Minibinder design against a Gordonia tail assembly chaperone

The target is a tail assembly chaperone from Gordonia, or possibly one domain of it.

Target sequence: MAKHIITPADSPDVQVEFEIPRAGKAPLEFTVPRIDYSADFEKRLADWAGERMKVTQDGDGADVVPDPISDREAIIAQLRIAGNLKAATVKQIETLTNGELNQIYGIWTEQSKVTVGESEASDS

Starting minibinder: SKKRNIPFRLYIKLMLILYEAYLKNIKNKLSEEEFEALLEAVKELKEALKEGASDEELEKKRKKIEDMLKEIVEKHRKKKKEKQ

The predicted pose of the binder on its target:
């Protein structure tokens, strides 16, 4: 009986690897799985956003409604959550320019697009 | 250099997750009218995404939600200043 082999989530085939060269420093390197191979990604993103958006109180007891989540903050949170990135790596990512972050996010979401739309059997 | 080269439908889907978190967490701090308006705007974006609306239409609906959220935050800042 022939078994169907499933690509596991830890396979290098579903990891997206990034290297950001830095003058005079070691490159920033990190890996994020494609979105559909990140366990409970949407739930974990929603849970983080829920905590981020909690109404707090200032020193006078008045409610403080949080600012909306910026595109930059949303991108970093998505990468952090999907990749289970260590705090040290996240701190380094937080130093990147918006141009660098947009390149990373564009590549990551493009390579993940199979998981959002129709599955495509492209194997070139 | 070009700006972000992101699949737009994926971006909208992920932004909807964030907007729904907004709804859940600020519901009790909004008037019924504000909450209903925001809820309806989020629902409209969801349905437009499901129905395959154009990128331009999706962005217009997303921007409407963003503008509503900014107004809510500004209203609360103004209310706080008047109390002080």
């Amino acid at each position: 009986m022939a078994k169907h082999i499933i690509t596991p989530a830890d396979s290098p085939d579903v990891q997206v690897e990034f290297e950001i060269p830095r003058a005079g420093k070691a490159p920033l390197e990190f890996t994020v799985p494609r979105i559909d191979y990140s366990a409970d990604f949407e739930k974990r993103l929603a849970d983080w956003a829920g905590e981020r958006m909690k109404v707090t109180q200032d020193g006078d007891g008045a409610d403080v409604v949080p600012d909306p989540i910026s595109d930059r903050e949303a991108i970093i949170a998505q990468l952090r959550i999907a990749g289970n990135l260590k705090a040290a790596t996240v701190k380094q990512i937080e130093t990147l320019t918006n141009g660098e972050l947009n390149q990373i996010y564009g590549i990551w979401t493009e390579q993940s697009k199979v998981t959002v739309g129709e599955s495509e059997a492209s194997d070139s | 250099s070009k700006k972000r080269n992101i699949p737009f439908r994926l971006y909208i889907k992920l932004m909807l997750i964030l907007y729904e978190a907004y709804l859940k967490n600020i519901k009790n701090k909004l008037s019924e009218e504000e909450f209903e308006a925001l809820l309806e705007a989020v629902k409209e974006l969801k349905e437009a995404l499901k129905e395959g609306a154009s990128d331009e239409e999706l962005e217009k609906k997303r921007k409407k939600i963003e503008d509503m959220l900014k107004e809510i935050v500004e209203k609360h800042r103004k209310k706080k200043k008047e109390k002080q």

All structures and effects on binding described here are computed, and none has been checked by experiment.

The first mutant swaps binder Leu14 to Ala and is predicted to bind more tightly than the starting design. Leucine, on the binder's first helix, rests against target Leu45 and Gln78, while alanine keeps only Gln78. New contacts appear elsewhere, joining binder Ile6, Tyr11 and Val73 to target Lys113, Tyr105 and Pro68, respectively. A smaller side chain may let the whole binder settle closer. This mutant becomes the running best.

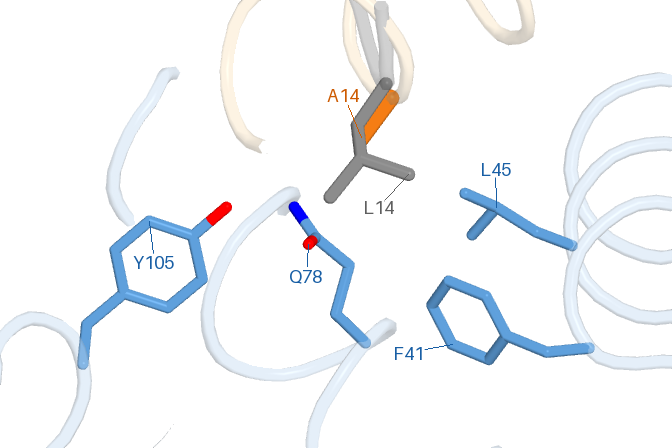
Leu14 to Ala near target Leu45 and Gln78, with the old side chain gray, the new one orange and target residues blue. Throughout, dashed lines are the polar contacts of just the one model drawn; only those that persist from model to model count as bonds in the text.

Swapping Arg62 to His, on the binder's third helix, is expected to reduce affinity. Arginine forms a salt bridge with target Asp71, which histidine only grazes. Histidine is shorter and mostly uncharged, so it probably cannot replace that ion pair. Arg62 stays.

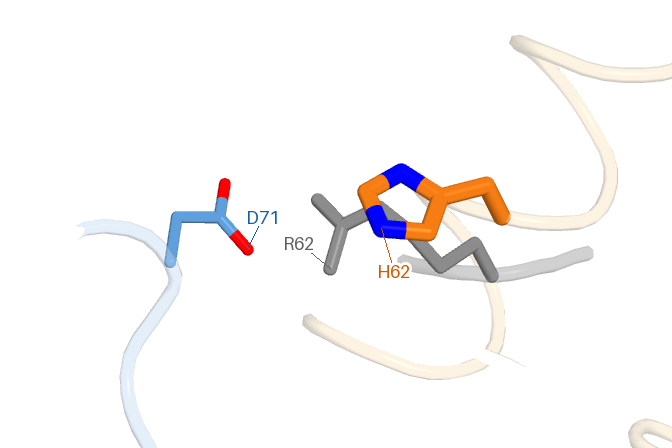
Arg62 to His beside target Asp71.

With binder Lys29 to Trp, predicted affinity is about the same. Lysine lies against target Val55 and makes a salt bridge with Asp63. Tryptophan gives up both interactions but still touches Asp63 and reaches Val65, which binder His76 no longer contacts. Gains and losses seem to cancel, and the swap is not kept.

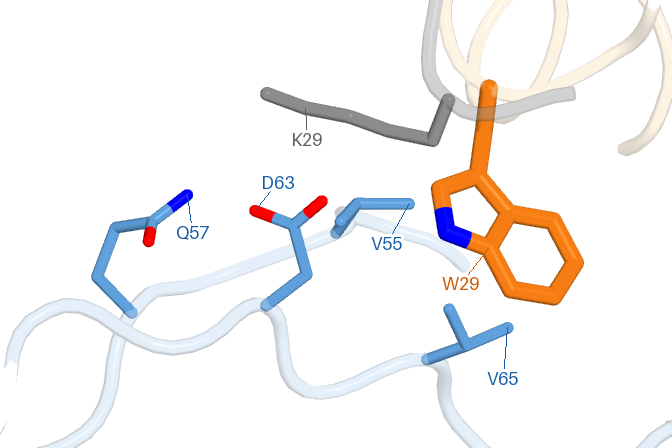
Lys29 to Trp among target Val55, Asp63 and Val65.

The binder Pro7 to Phe mutant is predicted to bind much more weakly. Proline sits against Thr109 and Glu110 on a target helix. Phenylalanine meets Tyr105 and Gly106 instead, and binder Ile6 loses target Lys113. The large ring may push this end of the binder out of place, and Pro7 is retained.

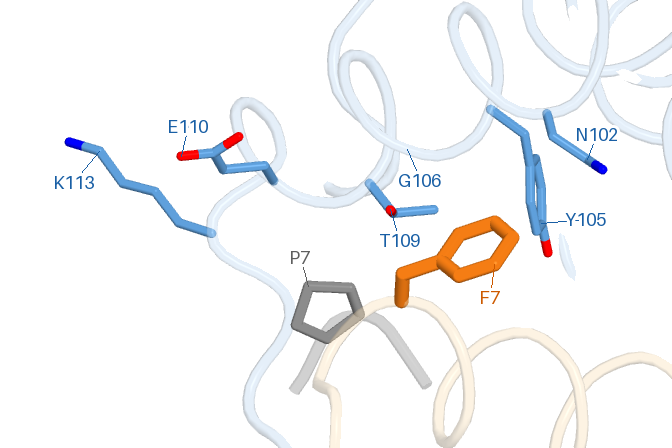
Pro7 to Phe near target Tyr105, Gly106, Thr109 and Glu110.

Changing binder Lys80 to Arg is predicted to stabilize the complex. Both residues form a salt bridge with Asp58 on a target strand, but arginine also lies against Val64. Its broad, flat end plausibly adds packing while preserving the charge pair. Farther away, binder Leu10 gains target Lys113. Arg80 joins Ala14 in the running best.

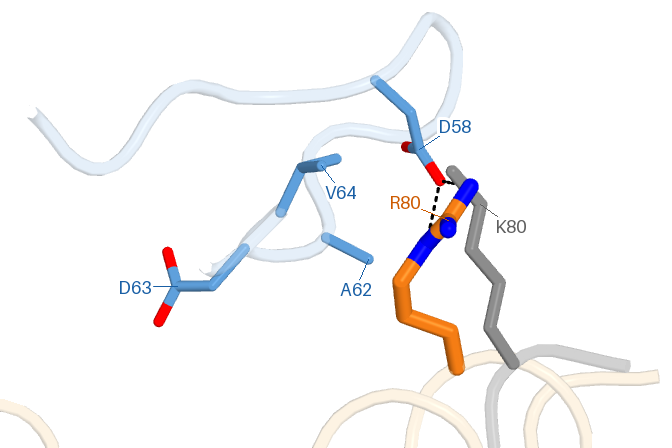
Lys80 to Arg near target Asp58 and Val64.

A mutant combining binder Tyr22 to Phe, Arg62 to Asn and Val73 to Ile is predicted to bind far worse. Phe22 keeps the contact with target Met53. Asn62 loses what is by now a marginal contact with target Asp71, and Ile73 retains Pro68 but not Asp67. Binder Glu66 also ends up near Asp71, bringing two negative charges together. That repulsion may contribute, but no single swap can be blamed, and all are dropped.

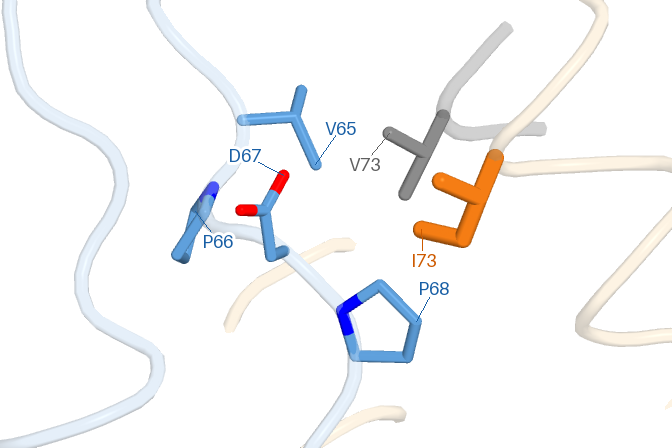
Val73 to Ile beside target Asp67 and Pro68.

Predicted affinity falls sharply when binder Ala14 to Gln, Val73 to Ile and Lys83 to Ala are made together. Glutamine presses against target Leu45 and Gln78, which alanine only skims. Ile73 keeps valine's partners, and Ala83 loses a faint contact with target Ala62. Binder Leu10, Leu18 and Leu69 each lose a contact. Renewed crowding at position 14 would fit the first mutant, though the other swaps could also matter. The running best is unchanged.

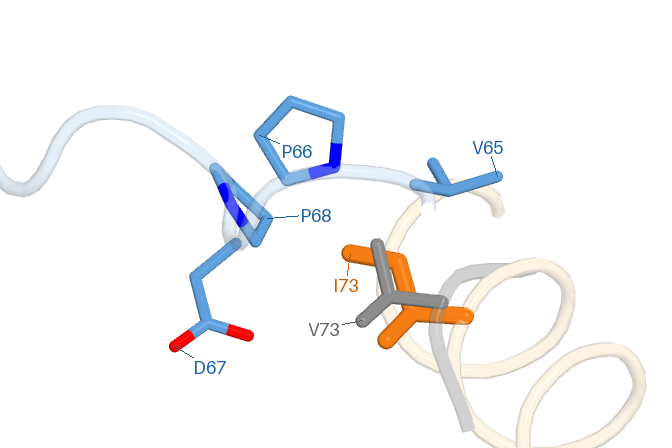
Val73 to Ile alongside target Val65 to Pro68.

Binder Arg4 to Lys makes no appreciable difference to predicted affinity. Neither side chain engages the target consistently from this loop, so exchanging one positive residue for another probably has little to act on. Arg4 remains.

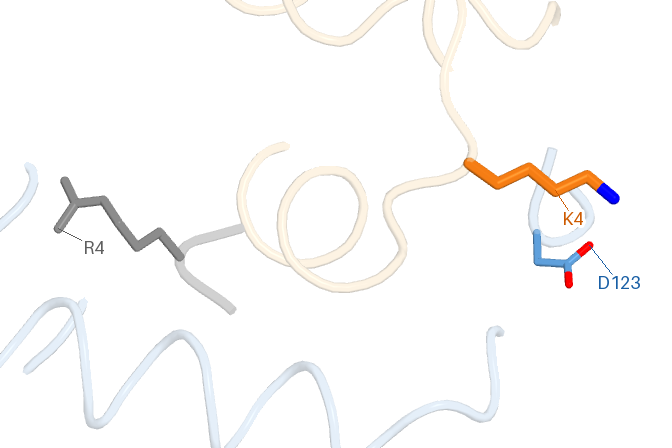
Arg4 to Lys near target Asp123, with the old binder overlaid on the new pose.

Together, binder Tyr22 to Asp, Lys29 to Arg and His76 to Val are predicted to destabilize the complex severely. The original residues contact target Met53, Val55 and Asp63, and Val65, respectively. The mutant cannot be placed reliably, so its contacts are unknown. Putting a charge beside hydrophobic Met53 is one possible cause. None of the swaps is carried forward.

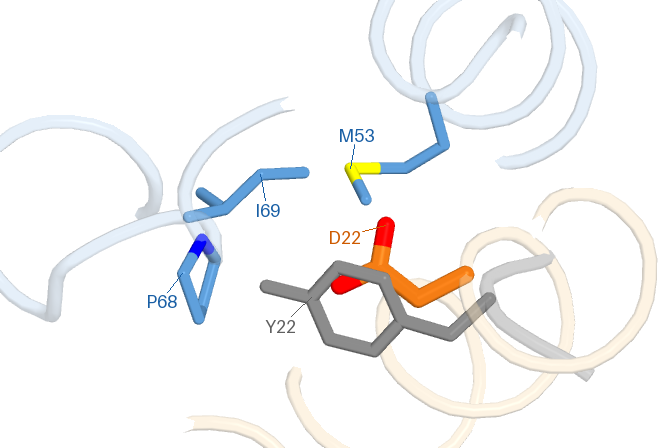
Tyr22 to Asp near target Met53, Pro68 and Ile69, overlaid on the earlier design's pose.

The combination of binder Pro7 to Ala, Tyr22 to Phe and Asn25 to Leu is expected to reduce affinity greatly. In the running best, Pro7 touches target Gly106, Thr109 and Glu110, Tyr22 touches Met53, and Asn25 hydrogen bonds to the Gly50 backbone. Leucine cannot make that bond, but the modelled arrangement is too uncertain to show what changes. The mutant is set aside.

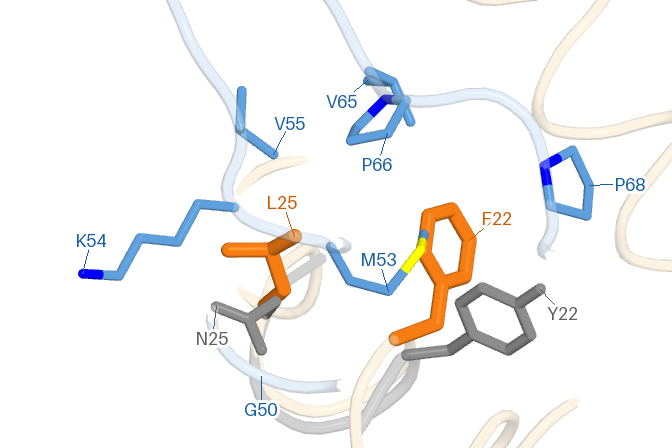
Asn25 to Leu and Tyr22 to Phe near target Gly50, Met53 and Lys54, overlaid on the earlier design's pose.

For binder Ile17 to Phe, predicted affinity falls steeply. Isoleucine fits against Glu42, Leu45 and Ala46 on one face of a target helix. With phenylalanine, no dependable binding geometry emerges. The rigid ring is probably too large for this spot, and Ile17 stays.

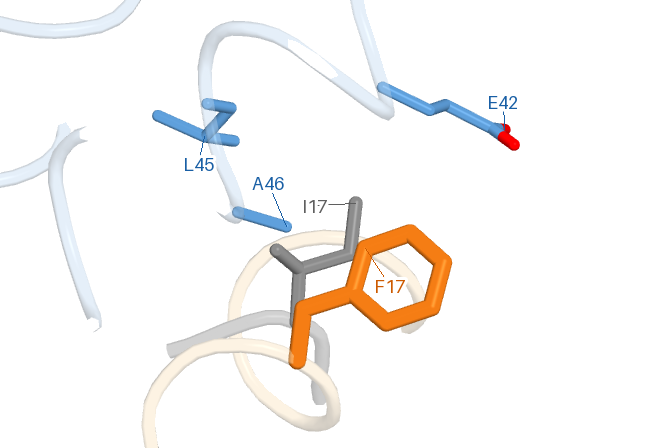
Ile17 to Phe beside target Glu42, Leu45 and Ala46.

The swap of binder Ala21 to Val is expected to enhance affinity. Alanine reaches only target Ala49, whereas valine spans Ala46, Ala49 and Met53, apparently filling spare room along the same helix. Binder Tyr22 and Ile26 now meet target Pro66, and Asn25 gains a hydrogen bond to the Met53 backbone, although a few other contacts lapse. Val21 enters the running best.

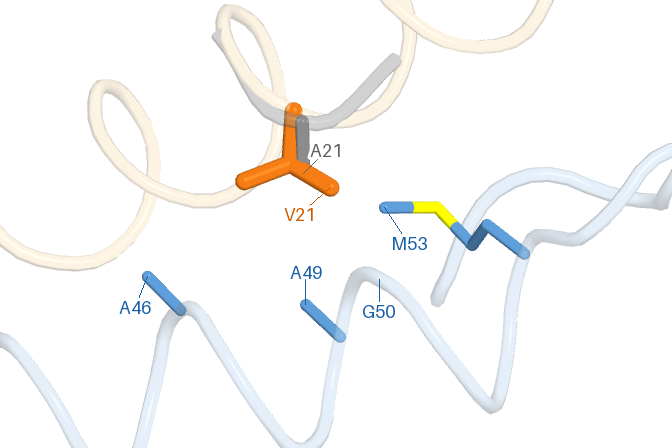
Ala21 to Val among target Ala46, Ala49 and Met53.

On its own, binder Asn25 to Leu is predicted to bind much worse. The asparagine amide hydrogen bonds to the backbone of target Gly50 and Met53. Leucine touches both residues but can bond to neither, and binder Tyr22 loses its hold on target Pro66 and Pro68. This site appears to need a polar partner for the backbone, which may also help explain the earlier mutant containing Leu25. Asn25 is kept.

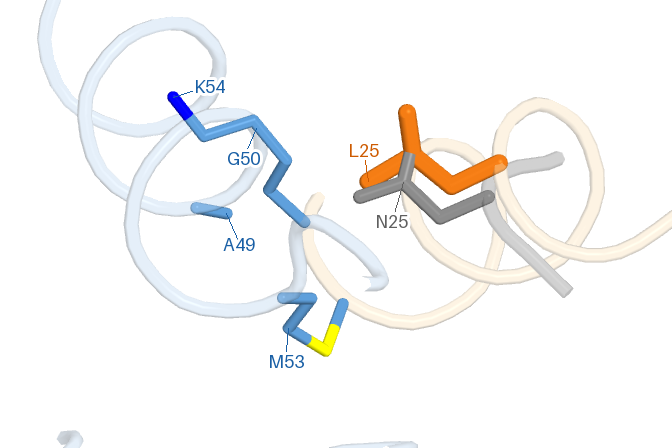
Asn25 to Leu beside target Gly50 and Met53.

A mutant carrying binder Arg9 to Tyr, Tyr11 to Phe and His76 to Asn is predicted to bind better. Arg9 has no stable partner, and Tyr9 only brushes target Ser122. Phe11 gives up a hydrogen bond to target Asp71 but stays against Asp71 and Tyr105, adds Ile75 and makes a backbone hydrogen bond with Tyr105. Asn76 keeps histidine's contact with target Val65 and adds hydrogen bonds to the backbone of Asp63 and Val65. Positions 11 and 76 look the likelier contributors, but neither is tested alone. All three swaps pass into the running best.

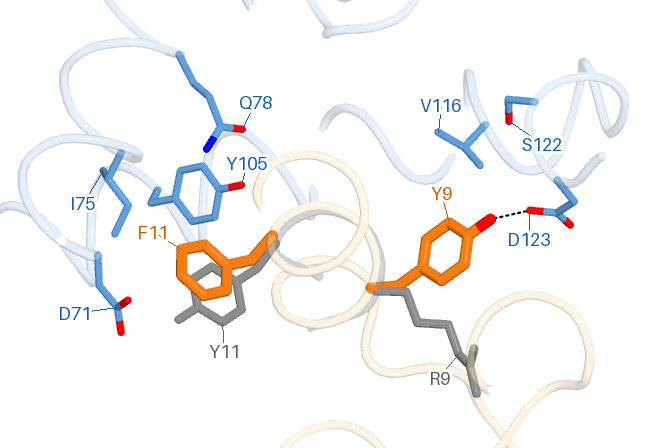
Tyr11 to Phe and Arg9 to Tyr near target Asp71, Ile75, Tyr105 and Ser122.

Binder Tyr22 to Phe, made alone, leaves predicted affinity essentially level. Without the hydroxyl, the hydrogen bond to the target Pro66 backbone disappears, but the ring stays on Met53 and picks up Val65. The ring seems to matter more than the hydroxyl, so this swap is an unlikely main cause for the earlier mutants that include it. The running best keeps tyrosine.

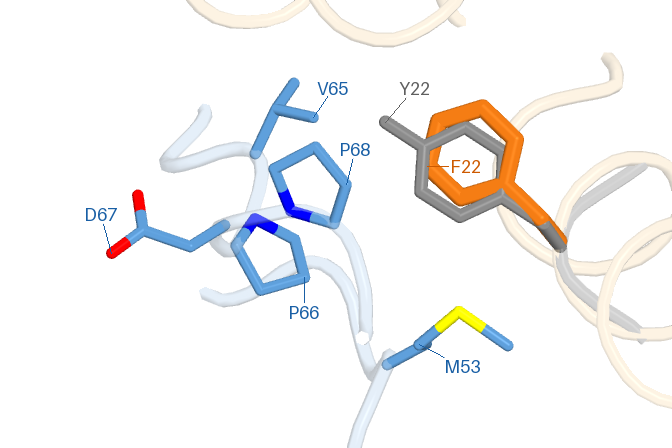
Tyr22 to Phe near target Met53, Val65 and Pro66.

With binder Phe8 to Val, Arg62 to Lys and Leu69 to Gln, the mutant is predicted to bind about as tightly as the running best. Position 8 has no lasting target contact in either form. Lysine preserves the salt bridge with target Asp71, and glutamine still lies against Pro68. In contrast to histidine, a long positive side chain seems sufficient at position 62. The swaps are not adopted.

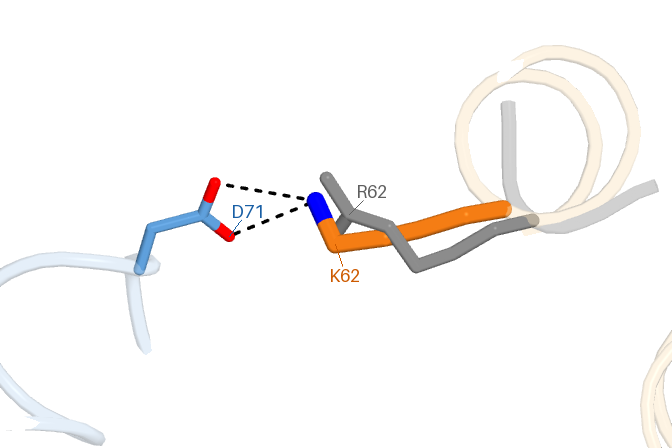
Arg62 to Lys beside target Asp71.

Replacing binder Leu10 with Phe is expected to have little effect on affinity. The ring keeps leucine's contact with target Thr109 and extends to Ile35, while binder Lys13 loses its salt bridge with target Glu42. There is apparently room for a larger residue, with no net benefit. Leu10 stays.

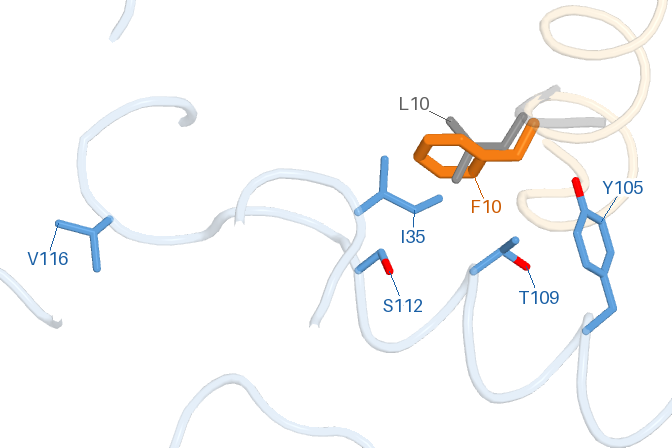
Leu10 to Phe near target Ile35 and Thr109.

Predicted affinity holds roughly steady with binder Leu18 to Ile, Tyr22 to Phe and Arg62 to Lys. Leucine contacts target Leu45, Ala49 and Ile69, and isoleucine keeps only Ile69. Phe22 again trades Pro66 for Val65, and Lys62 pairs with Asp71. The binder Lys13 salt bridge is lost too, so the contacts do not readily explain the even result. The running best stands.

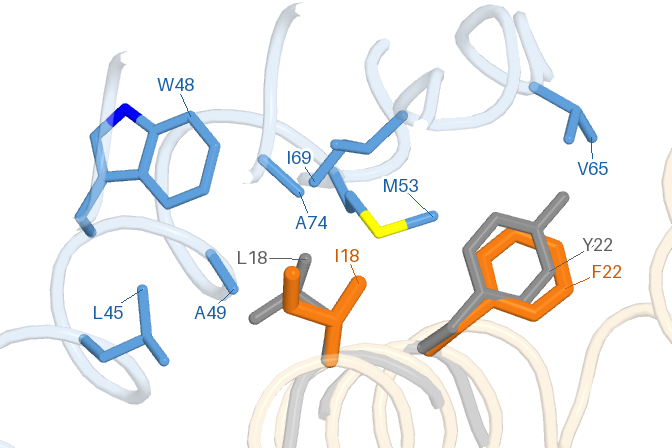
Leu18 to Ile and Tyr22 to Phe near target Leu45, Ala49, Met53 and Ile69.

Binder Leu18 to Gln is predicted to destabilize the complex substantially. Glutamine still reaches target Ala49 and Ile69 but loses Leu45. Binder Phe11 also loses its backbone hydrogen bond with target Tyr105, and Tyr22 comes away from Pro66. Since the isoleucine mutant also lacks the Leu45 contact, the likelier cause is a polar amide in a hydrophobic patch. The swap is discarded.

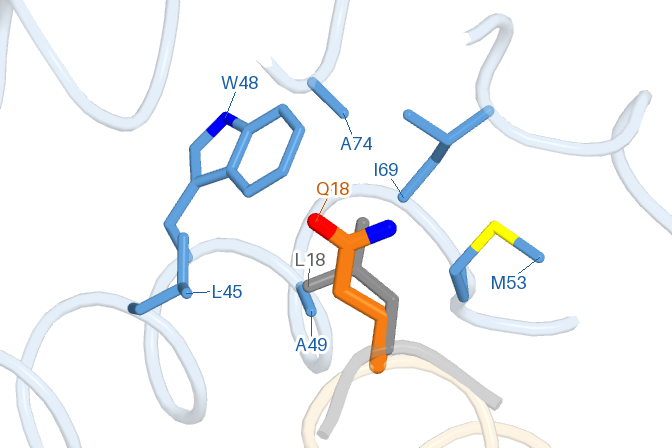
Leu18 to Gln among target Leu45, Ala49 and Ile69.

The best design overall carries Arg9 to Tyr, Tyr11 to Phe, Leu14 to Ala, Ala21 to Val, His76 to Asn and Lys80 to Arg. It is predicted to bind far more tightly than the starting design, and its interface is modelled with confidence.

Final minibinder: SKKRNIPFYLFIKAMLILYEVYLKNIKNKLSEEEFEALLEAVKELKEALKEGASDEELEKKRKKIEDMLKEIVEKNRKKRKEKQ

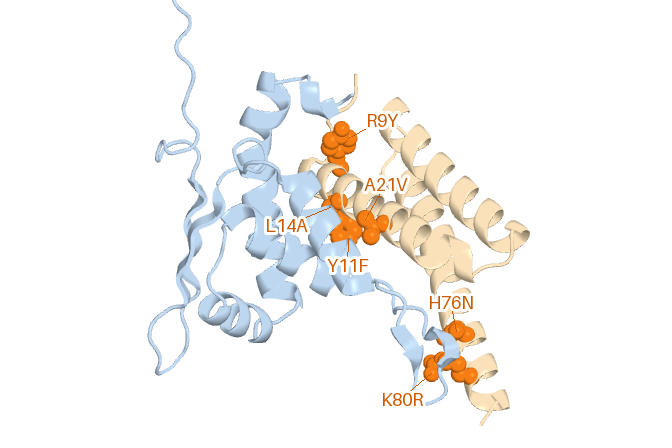
The final complex, with the target pale blue, the binder pale orange and side chains that differ from the start as orange spheres.

Against this target, the predictions favor a first helix whose nonpolar side chains are closely matched to the available space. That means compact Pro7 against target Gly106 and Thr109, small Ala14 by Gln78, Ile17 on Glu42 and Ala46, and Val21 across Ala46, Ala49 and Met53. Binder position 18 suits leucine or isoleucine next to target Ile69, and position 22 an aromatic ring on Met53. Phe11, against target Ile75 and Tyr105, belongs to a favored combination.

The favored polar contacts are binder Asn25 with the backbone of target Gly50 and Met53 and, less certainly, Asn76 with that of Asp63 and Val65. On the third helix, the predictions prefer arginine or lysine at 62 for target Asp71 and arginine at 80 for Asp58. Binder positions 4, 8, 10, 29 and 69 appear tolerant of the swaps tried. The predictions argue against phenylalanine at 7 or 17, a long side chain at 14, a polar one at 18, and losing either the amide at 25 or the positive charge at 62.